Minibinder variants against Csm2

The target is the CRISPR system Cms protein Csm2 from Cyanobacteriota.

Target sequence: MPEQIKPKQSYPPGNSRTSNPQTNTSTTQNIVEDIIKTINDLTDGLKTYPIRNLVKHAEEFGPYLKQQRLETNQVRKFLDAVNRLKADLAETGDFAKIETEVVLLKPKLAYAAARQRAAKPLGEVMSAAIDKVHSKEDFERLVQLIESIIAYHKAEGGK

Starting binder sequence: SKEEELRMIDNIENAAKAYEPFIKAVEDNRDLLGEEELEAVARIQRATDRRIDRMFRDLERAIRRYRRELEQQ

Here is the predicted structure of the unmutated complex.
């Protein structure tokens, strides 16, 4: 008994419901490279990182970090420093008072990554983001980024 | 001072750069390491952690002192 099949051959291989006209190179890039490219392409500071893209990236990156066996205690000193600077900025409203310490988050990330290979992807992403922080609004976006990543990491069962 | 802070940052970054190949080599060769080698790795890691922690504490103290000096101007 042959089934009536109405093949539509207007699009590429049938594992997708959408047409797939793209090259395969654009679909093989990992989430770390995607986020870093997005950040590096920002020309007007981290505040221009679209919040919808940020959340979508964090929703993918958090589980990726869980798969890499990241535990938040491996980056505890970095997270504690961010929280201190967030509180300082909230109290003073003056980014200039924390700017040097924001830049110093990068060596904290570098050591965390050197000590624990699992922290390297987070260190690379956050270091690229810190390079785009030059104002209060940029720092607020940095906080949104790391908080979102940690939230999705925890939601996936990360410790 | 700013010059002191930059030197301290550079020292921390150099220590991290020097430590990274060591950890990579340990991870890449874990199958070849017995208990004695793993104990030596742990000892080196603890000593390095203590040294890096001191470097960060010294840096944070220097930053706070410099900020206090600026506020008194």
């Amino acid at each position: 008994m042959p089934e009536q099949i109405k093949p539509k051959q207007s699009y590429p291989p049938g594992n997708s419901r959408t047409s797939n006209p793209q090259t395969n190179t654009s679909t093989t890039q990992n989430i770390v490279e995607d986020i870093i490219k997005t950040i590096n392409d920002l020309t007007d500071g981290l505040k221009t990182y679209p919040i919808r893209n940020l959340v979508k990236h964090a929703e993918e990156f958090g589980p990726y970090l869980k798969q890499q066996r990241l535990e938040t205690n491996q980056v505890r000193k970095f997270l504690d420093a961010v929280n201190r600077l967030k509180a300082d900025l909230a109290e003073t409203g003056d980014f200039a008072k924390i700017e040097t310490e924001v830049v110093l988050l990068k060596p904290k990330l570098a050591y965390a990554a050197a000590r624990q290979r699992a922290a390297k992807p987070l260190g690379e992403v956050m270091s690229a983001a810190i390079d785009k922080v030059h104002s209060k609004e940029d720092f607020e976006r940095l906080v949104q980024l790391i908080e979102s990543i940690i939230a999705y990491h925890k939601a996936e069962g990360g410790k | 001072s700013k010059e002191e802070e930059l030197r301290m940052i550079d020292n921390i970054e150099n220590a991290a750069k020097a430590y990274e190949p060591f950890i990579k080599a340990v991870e890449d060769n874990r199958d070849l390491l017995g208990e004695e080698e793993l104990e030596a790795v742990a000892r080196i890691q603890r000593a390095t952690d203590r040294r890096i922690d001191r470097m960060f504490r010294d840096l944070e103290r220097a930053i706070r002192r410099y900020r206090r000096e600026l506020e008194q101007q």

Every structure and binding outcome here comes from prediction, not measurement.

The first candidate changes the binder's second helix with I63K, which is predicted to be severely damaging. I63 only grazes target L104, yet with lysine there the binder cannot be placed reliably. A charge may be unwelcome beside that leucine. The starting design remains the running best.

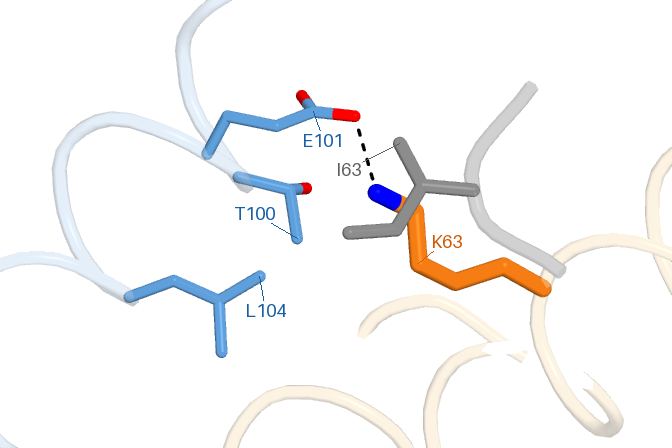
I63K near target T100, E101 and L104, with the old side chain gray, the new one orange and target residues blue. The close-ups each come from a single predicted structure, whose polar contacts are dashed; the text follows the consensus of the predictions, so the two can differ.

F56W, also in helix 2, is expected to reduce affinity sharply. F56 rests against target P107 and K108, whereas the tryptophan version yields no trustworthy complex. The larger ring probably does not fit, and phenylalanine stays.

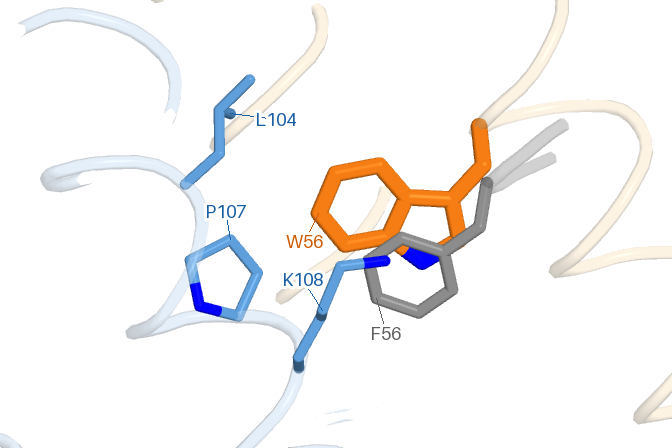
F56W beside target L104, P107 and K108.

E60Y is predicted to be tolerated, with no clear gain. This helix 2 position trades salt bridges to target R84 and K108 for packing against target L104, while binder R67 moves a hydrogen bond from the target's K97 backbone to its T100. The exchanges may roughly cancel, and the change is not kept.

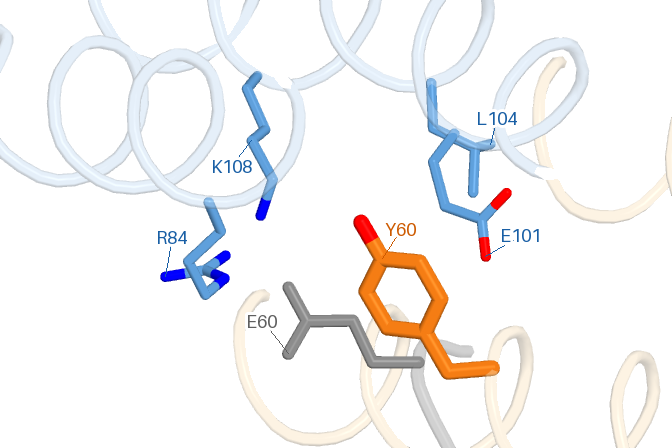
E60Y among target R84, E101, L104 and K108.

In helix 1, K24E is expected to enhance affinity greatly. K24 holds a positive charge near target R117, while glutamate lightly contacts target R117 and K120, plausibly easing repulsion in this background. Binder E27 loses its salt bridge to target R117, but binder K2 gains one to target E99, and binder L6 and I9 settle against target V103. This candidate becomes the running best.

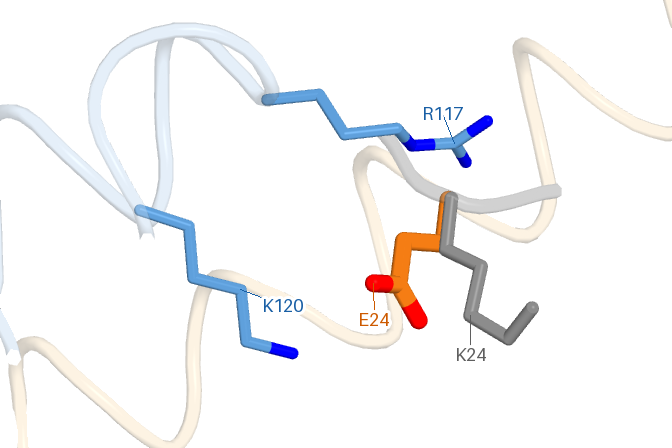
K24E with target R117 and K120.

One turn earlier, E20F is predicted to be very damaging. E20 lies against target A114 and forms a salt bridge with target K120. Phenylalanine touches both and adds target A113, but cannot pair with the charge, and binder D49 loses its hydrogen bond to target Y111. Extra packing seems a poor substitute for these polar contacts, so E20 stays.

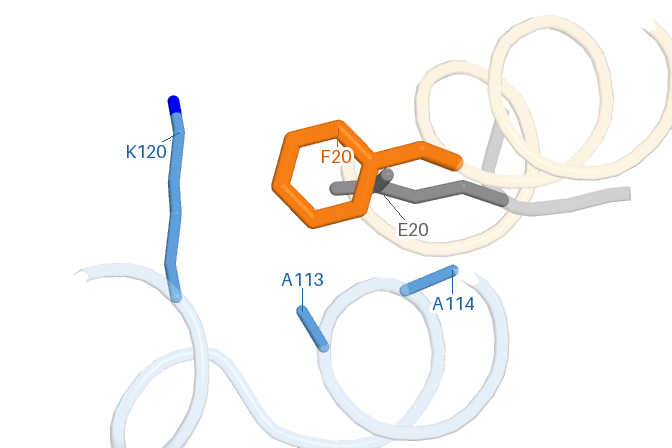
E20F against target A113, A114 and K120.

Together, E20Y and I23N are expected to reduce affinity. Tyrosine keeps the packing on target A114 and K120 without the salt bridge. Binder I23 only skims target A114 and R115, whereas asparagine leans on that alanine and hydrogen-bonds to its backbone. The lost charge pair may outweigh this bond, though the two effects are not separated. Neither change is kept.

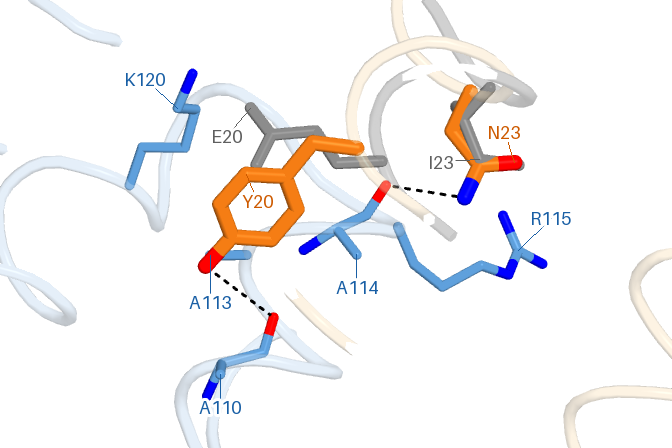
E20Y and I23N near target A114, R115 and K120.

Near the binder's N-terminus, E5V is predicted to be damaging. E5 sits against target T100, while valine finds no lasting partner here. Binder I63 gains packing on target L104, but binder K2, L6 and I9 lose their contacts with target E99 and V103. This end of helix 1 appears to loosen in this background, and the running best stands.

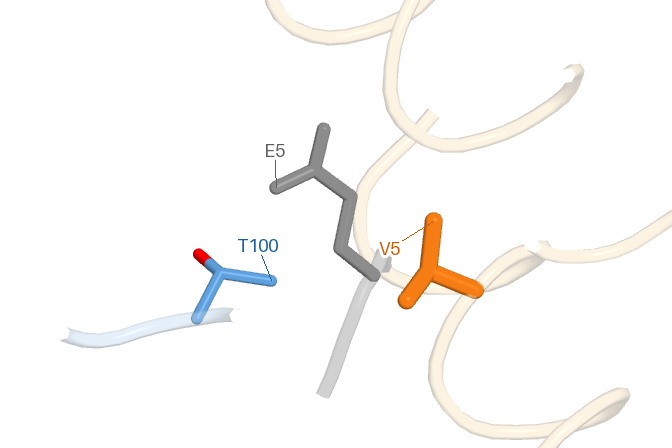
E5V next to target T100.

Pairing E20F with I23N is expected to reduce affinity. The salt bridge from position 20 to target K120 is again missing, as is the bond from binder D49 to target Y111. The penalty is smaller than for E20F alone, so N23 seems to compensate partly, perhaps through its hydrogen bond to the target's A114 backbone. The pair is set aside.

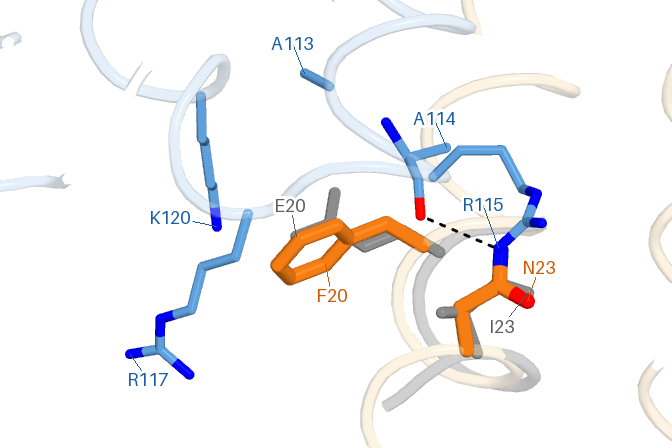
E20F and I23N with target A114, R115, R117 and K120.

A large reduction in affinity is expected from R64G in helix 2. R64 lies against target R84, despite their like charges, and forms a salt bridge with target E101. Glycine makes no stable contact, and helix 1 loses its hold on target E99 and V103. Besides removing a side chain, glycine may destabilize the helix. R64 is retained.

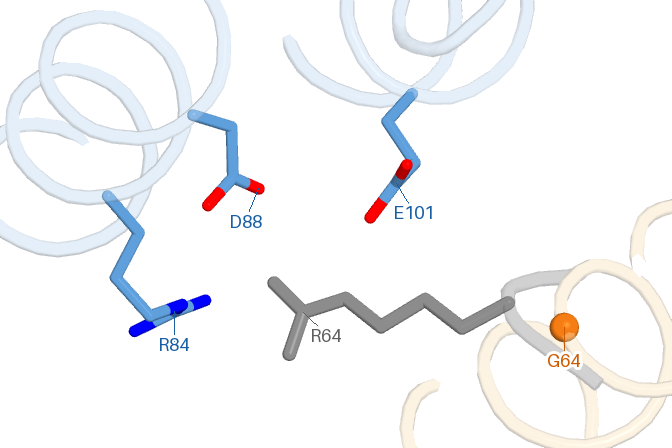
R64G facing target R84, D88 and E101.

L59A, on the same helix, is predicted to be advantageous. Leucine presses on target L104, which alanine hardly reaches. Binder F56 now meets target Y111, and binder I63 meets target E101 as binder R64 lets go of it. The smaller side chain may let the helix seat more comfortably. L59A joins K24E in the running best.

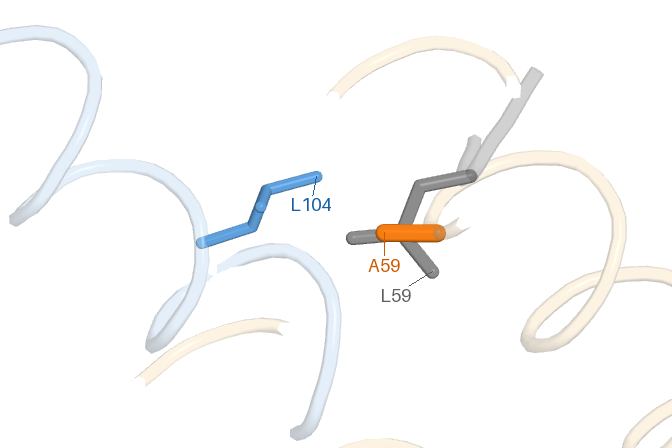
L59A beside target L104.

The combination of A16L and I63H is predicted to be highly damaging. In helix 1, A16 fits against target A110 and Y111, while leucine contacts target P107 and Y111. H63 keeps the packing on target T100 and E101 and adds hydrogen bonds to the target's T100 and K97 backbone. However, binder F56 leaves target Y111, and binder R67 loses its salt bridge to target E101. Bulk at 16 or polarity at 63 could be responsible, and both changes are dropped.

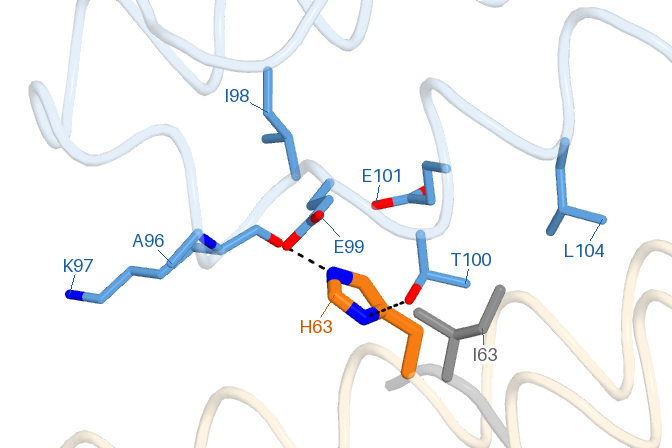
I63H among target K97, T100, E101 and L104.

I12K with E13K is expected to reduce affinity steeply. Both original helix 1 residues lie against target P107, and the double lysine candidate has no dependable placement. Repulsion from target K106 and K108 is a possible cause, but neither change can be singled out. The running best is unchanged.

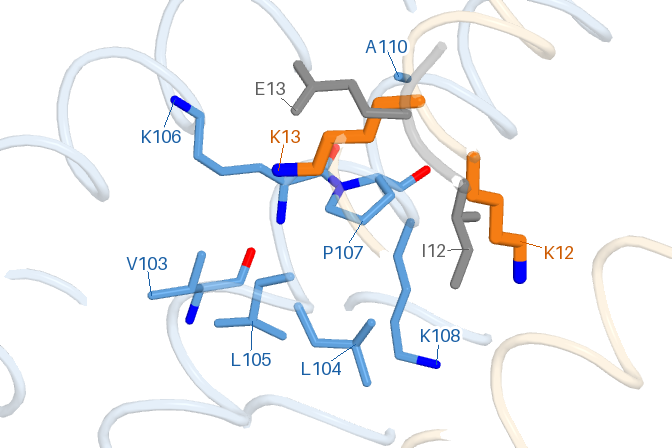
I12K and E13K, laid onto the earlier design's pose, near target K106, P107 and K108.

E20F, now on the background containing L59A, is predicted to be strongly damaging. The salt bridge to target K120 gives way to ring contacts with target A110, Y111 and A114. The binder shifts, its K2 losing target E99 and its I9 losing target V103 and P107. Accommodating the ring seems to disturb contacts far along the helix, and the change is discarded.

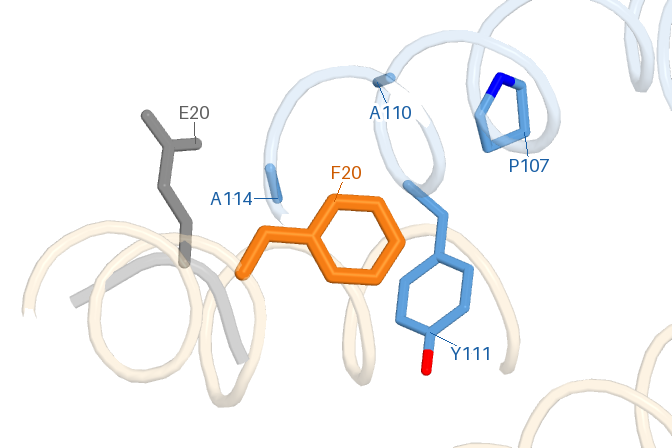
E20F near target A110, Y111 and A114, with the old binder laid onto the new pose.

At the same position, E20W is expected to reduce affinity greatly. Tryptophan covers target A110, A113, A114 and K120 and hydrogen-bonds to the target's A110 backbone. Like the other aromatics it gives up the salt bridge, suggesting that charge matters more here than covered surface. Glutamate remains.

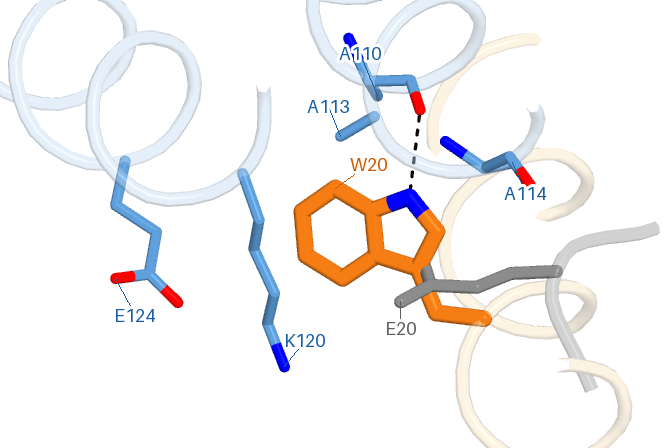
E20W over target A110, A113, A114 and K120.

E5V combined with E24K, which restores the starting lysine, is predicted to be advantageous. Valine rests on target T100, which E5 only brushes in the running best. Position 24 exchanges a salt bridge to target K120 for a like charge near target R117. Binder I23, I63 and Y66 gain packing on target R115, L104 and T100, respectively, which may offset that cost. Earlier single changes favored glutamate at both positions, so the effects seem to depend on each other or on L59A, in a way the contacts do not fully explain. Both enter the running best.

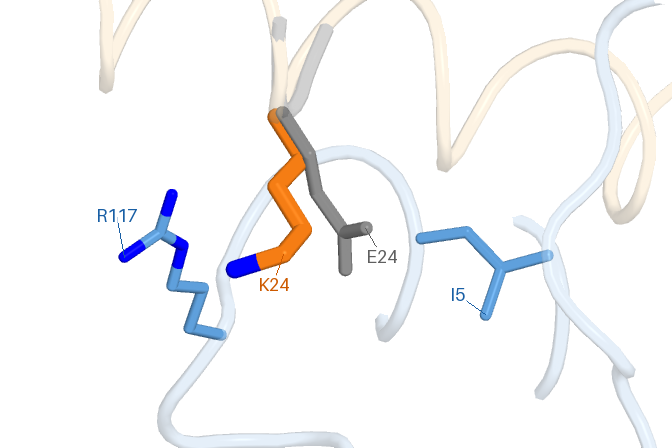
E24K with target I5 and R117, the old binder laid onto the new pose.

K17L in helix 1 is expected to leave affinity about the same. Leucine sits against target A110, which lysine scarcely touches, and binder D53 gains a hydrogen bond to target Y111. These additions bring no evident benefit, and the change is not carried forward.

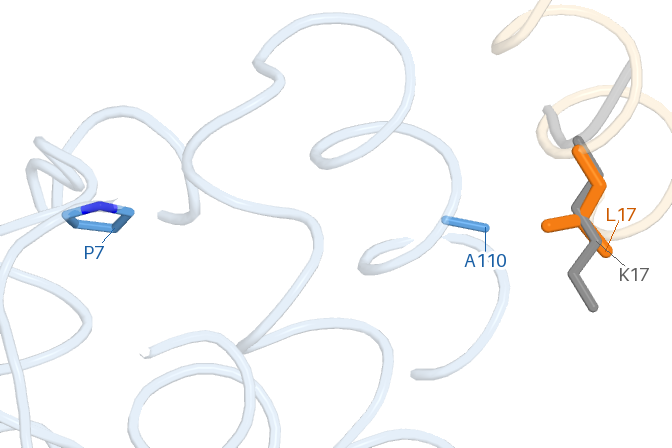
K17L near target P7 and A110.

I12V is predicted to be tolerated, with essentially no effect. Both side chains contact target P107, and binder E60 gains packing on target L104. The extra carbon of isoleucine appears dispensable, though the running best keeps I12.

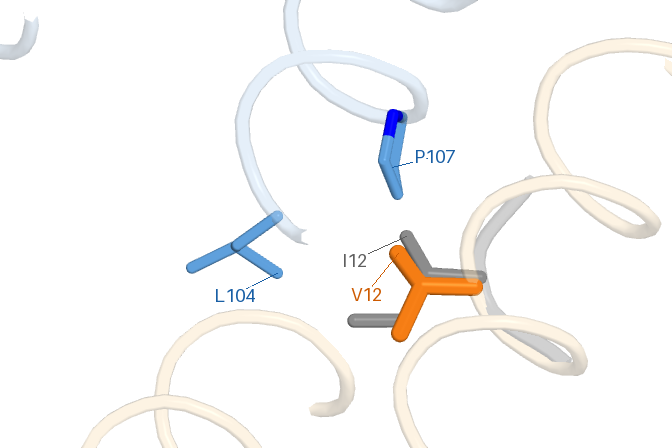
I12V with target L104 and P107.

The best design overall is the candidate made with E5V and E24K. It differs from the start only by E5V and L59A, has a confidently modelled interface, and is predicted to bind far better.

Final binder sequence: SKEEVLRMIDNIENAAKAYEPFIKAVEDNRDLLGEEELEAVARIQRATDRRIDRMFRDAERAIRRYRRELEQQ

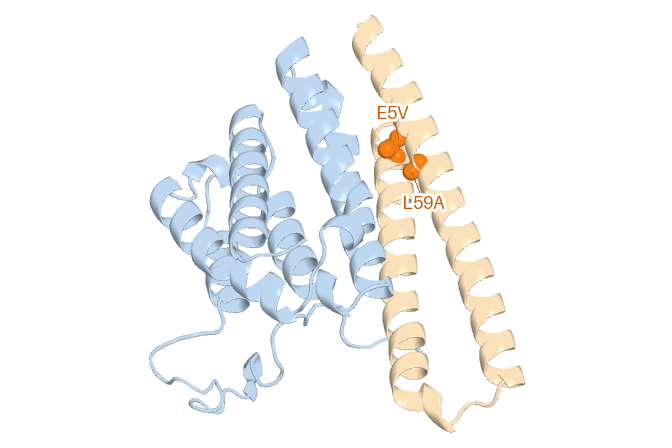
The final complex, with the target pale blue, the binder pale orange and side chains that differ from the start as orange spheres.

The predictions favor a binder that lays nonpolar side chains along target T100, V103, L104, P107, A110 and Y111. Helix 1 supplies V5, L6, I9, isoleucine or valine at 12, a small A16 and Y19. Helix 2 supplies I52, F56, I63 and Y66, with alanine preferred to leucine at 59. Polar contacts surround this strip. The best supported is binder E20 with target K120, and the model also pairs binder E27 and D28 with target R117, binder K2 with target E99, binder R67 with target D88, and binder D49 with target Y111.

The predictions disfavor aromatics at binder position 20, tryptophan at 56, lysine at 63 and glycine at 64, as well as the pairs A16L with I63H and I12K with E13K. Positions 17 and 60 allow some latitude, while the preferred residues at 5 and 24 depend on the rest of the binder and are best compared in combination.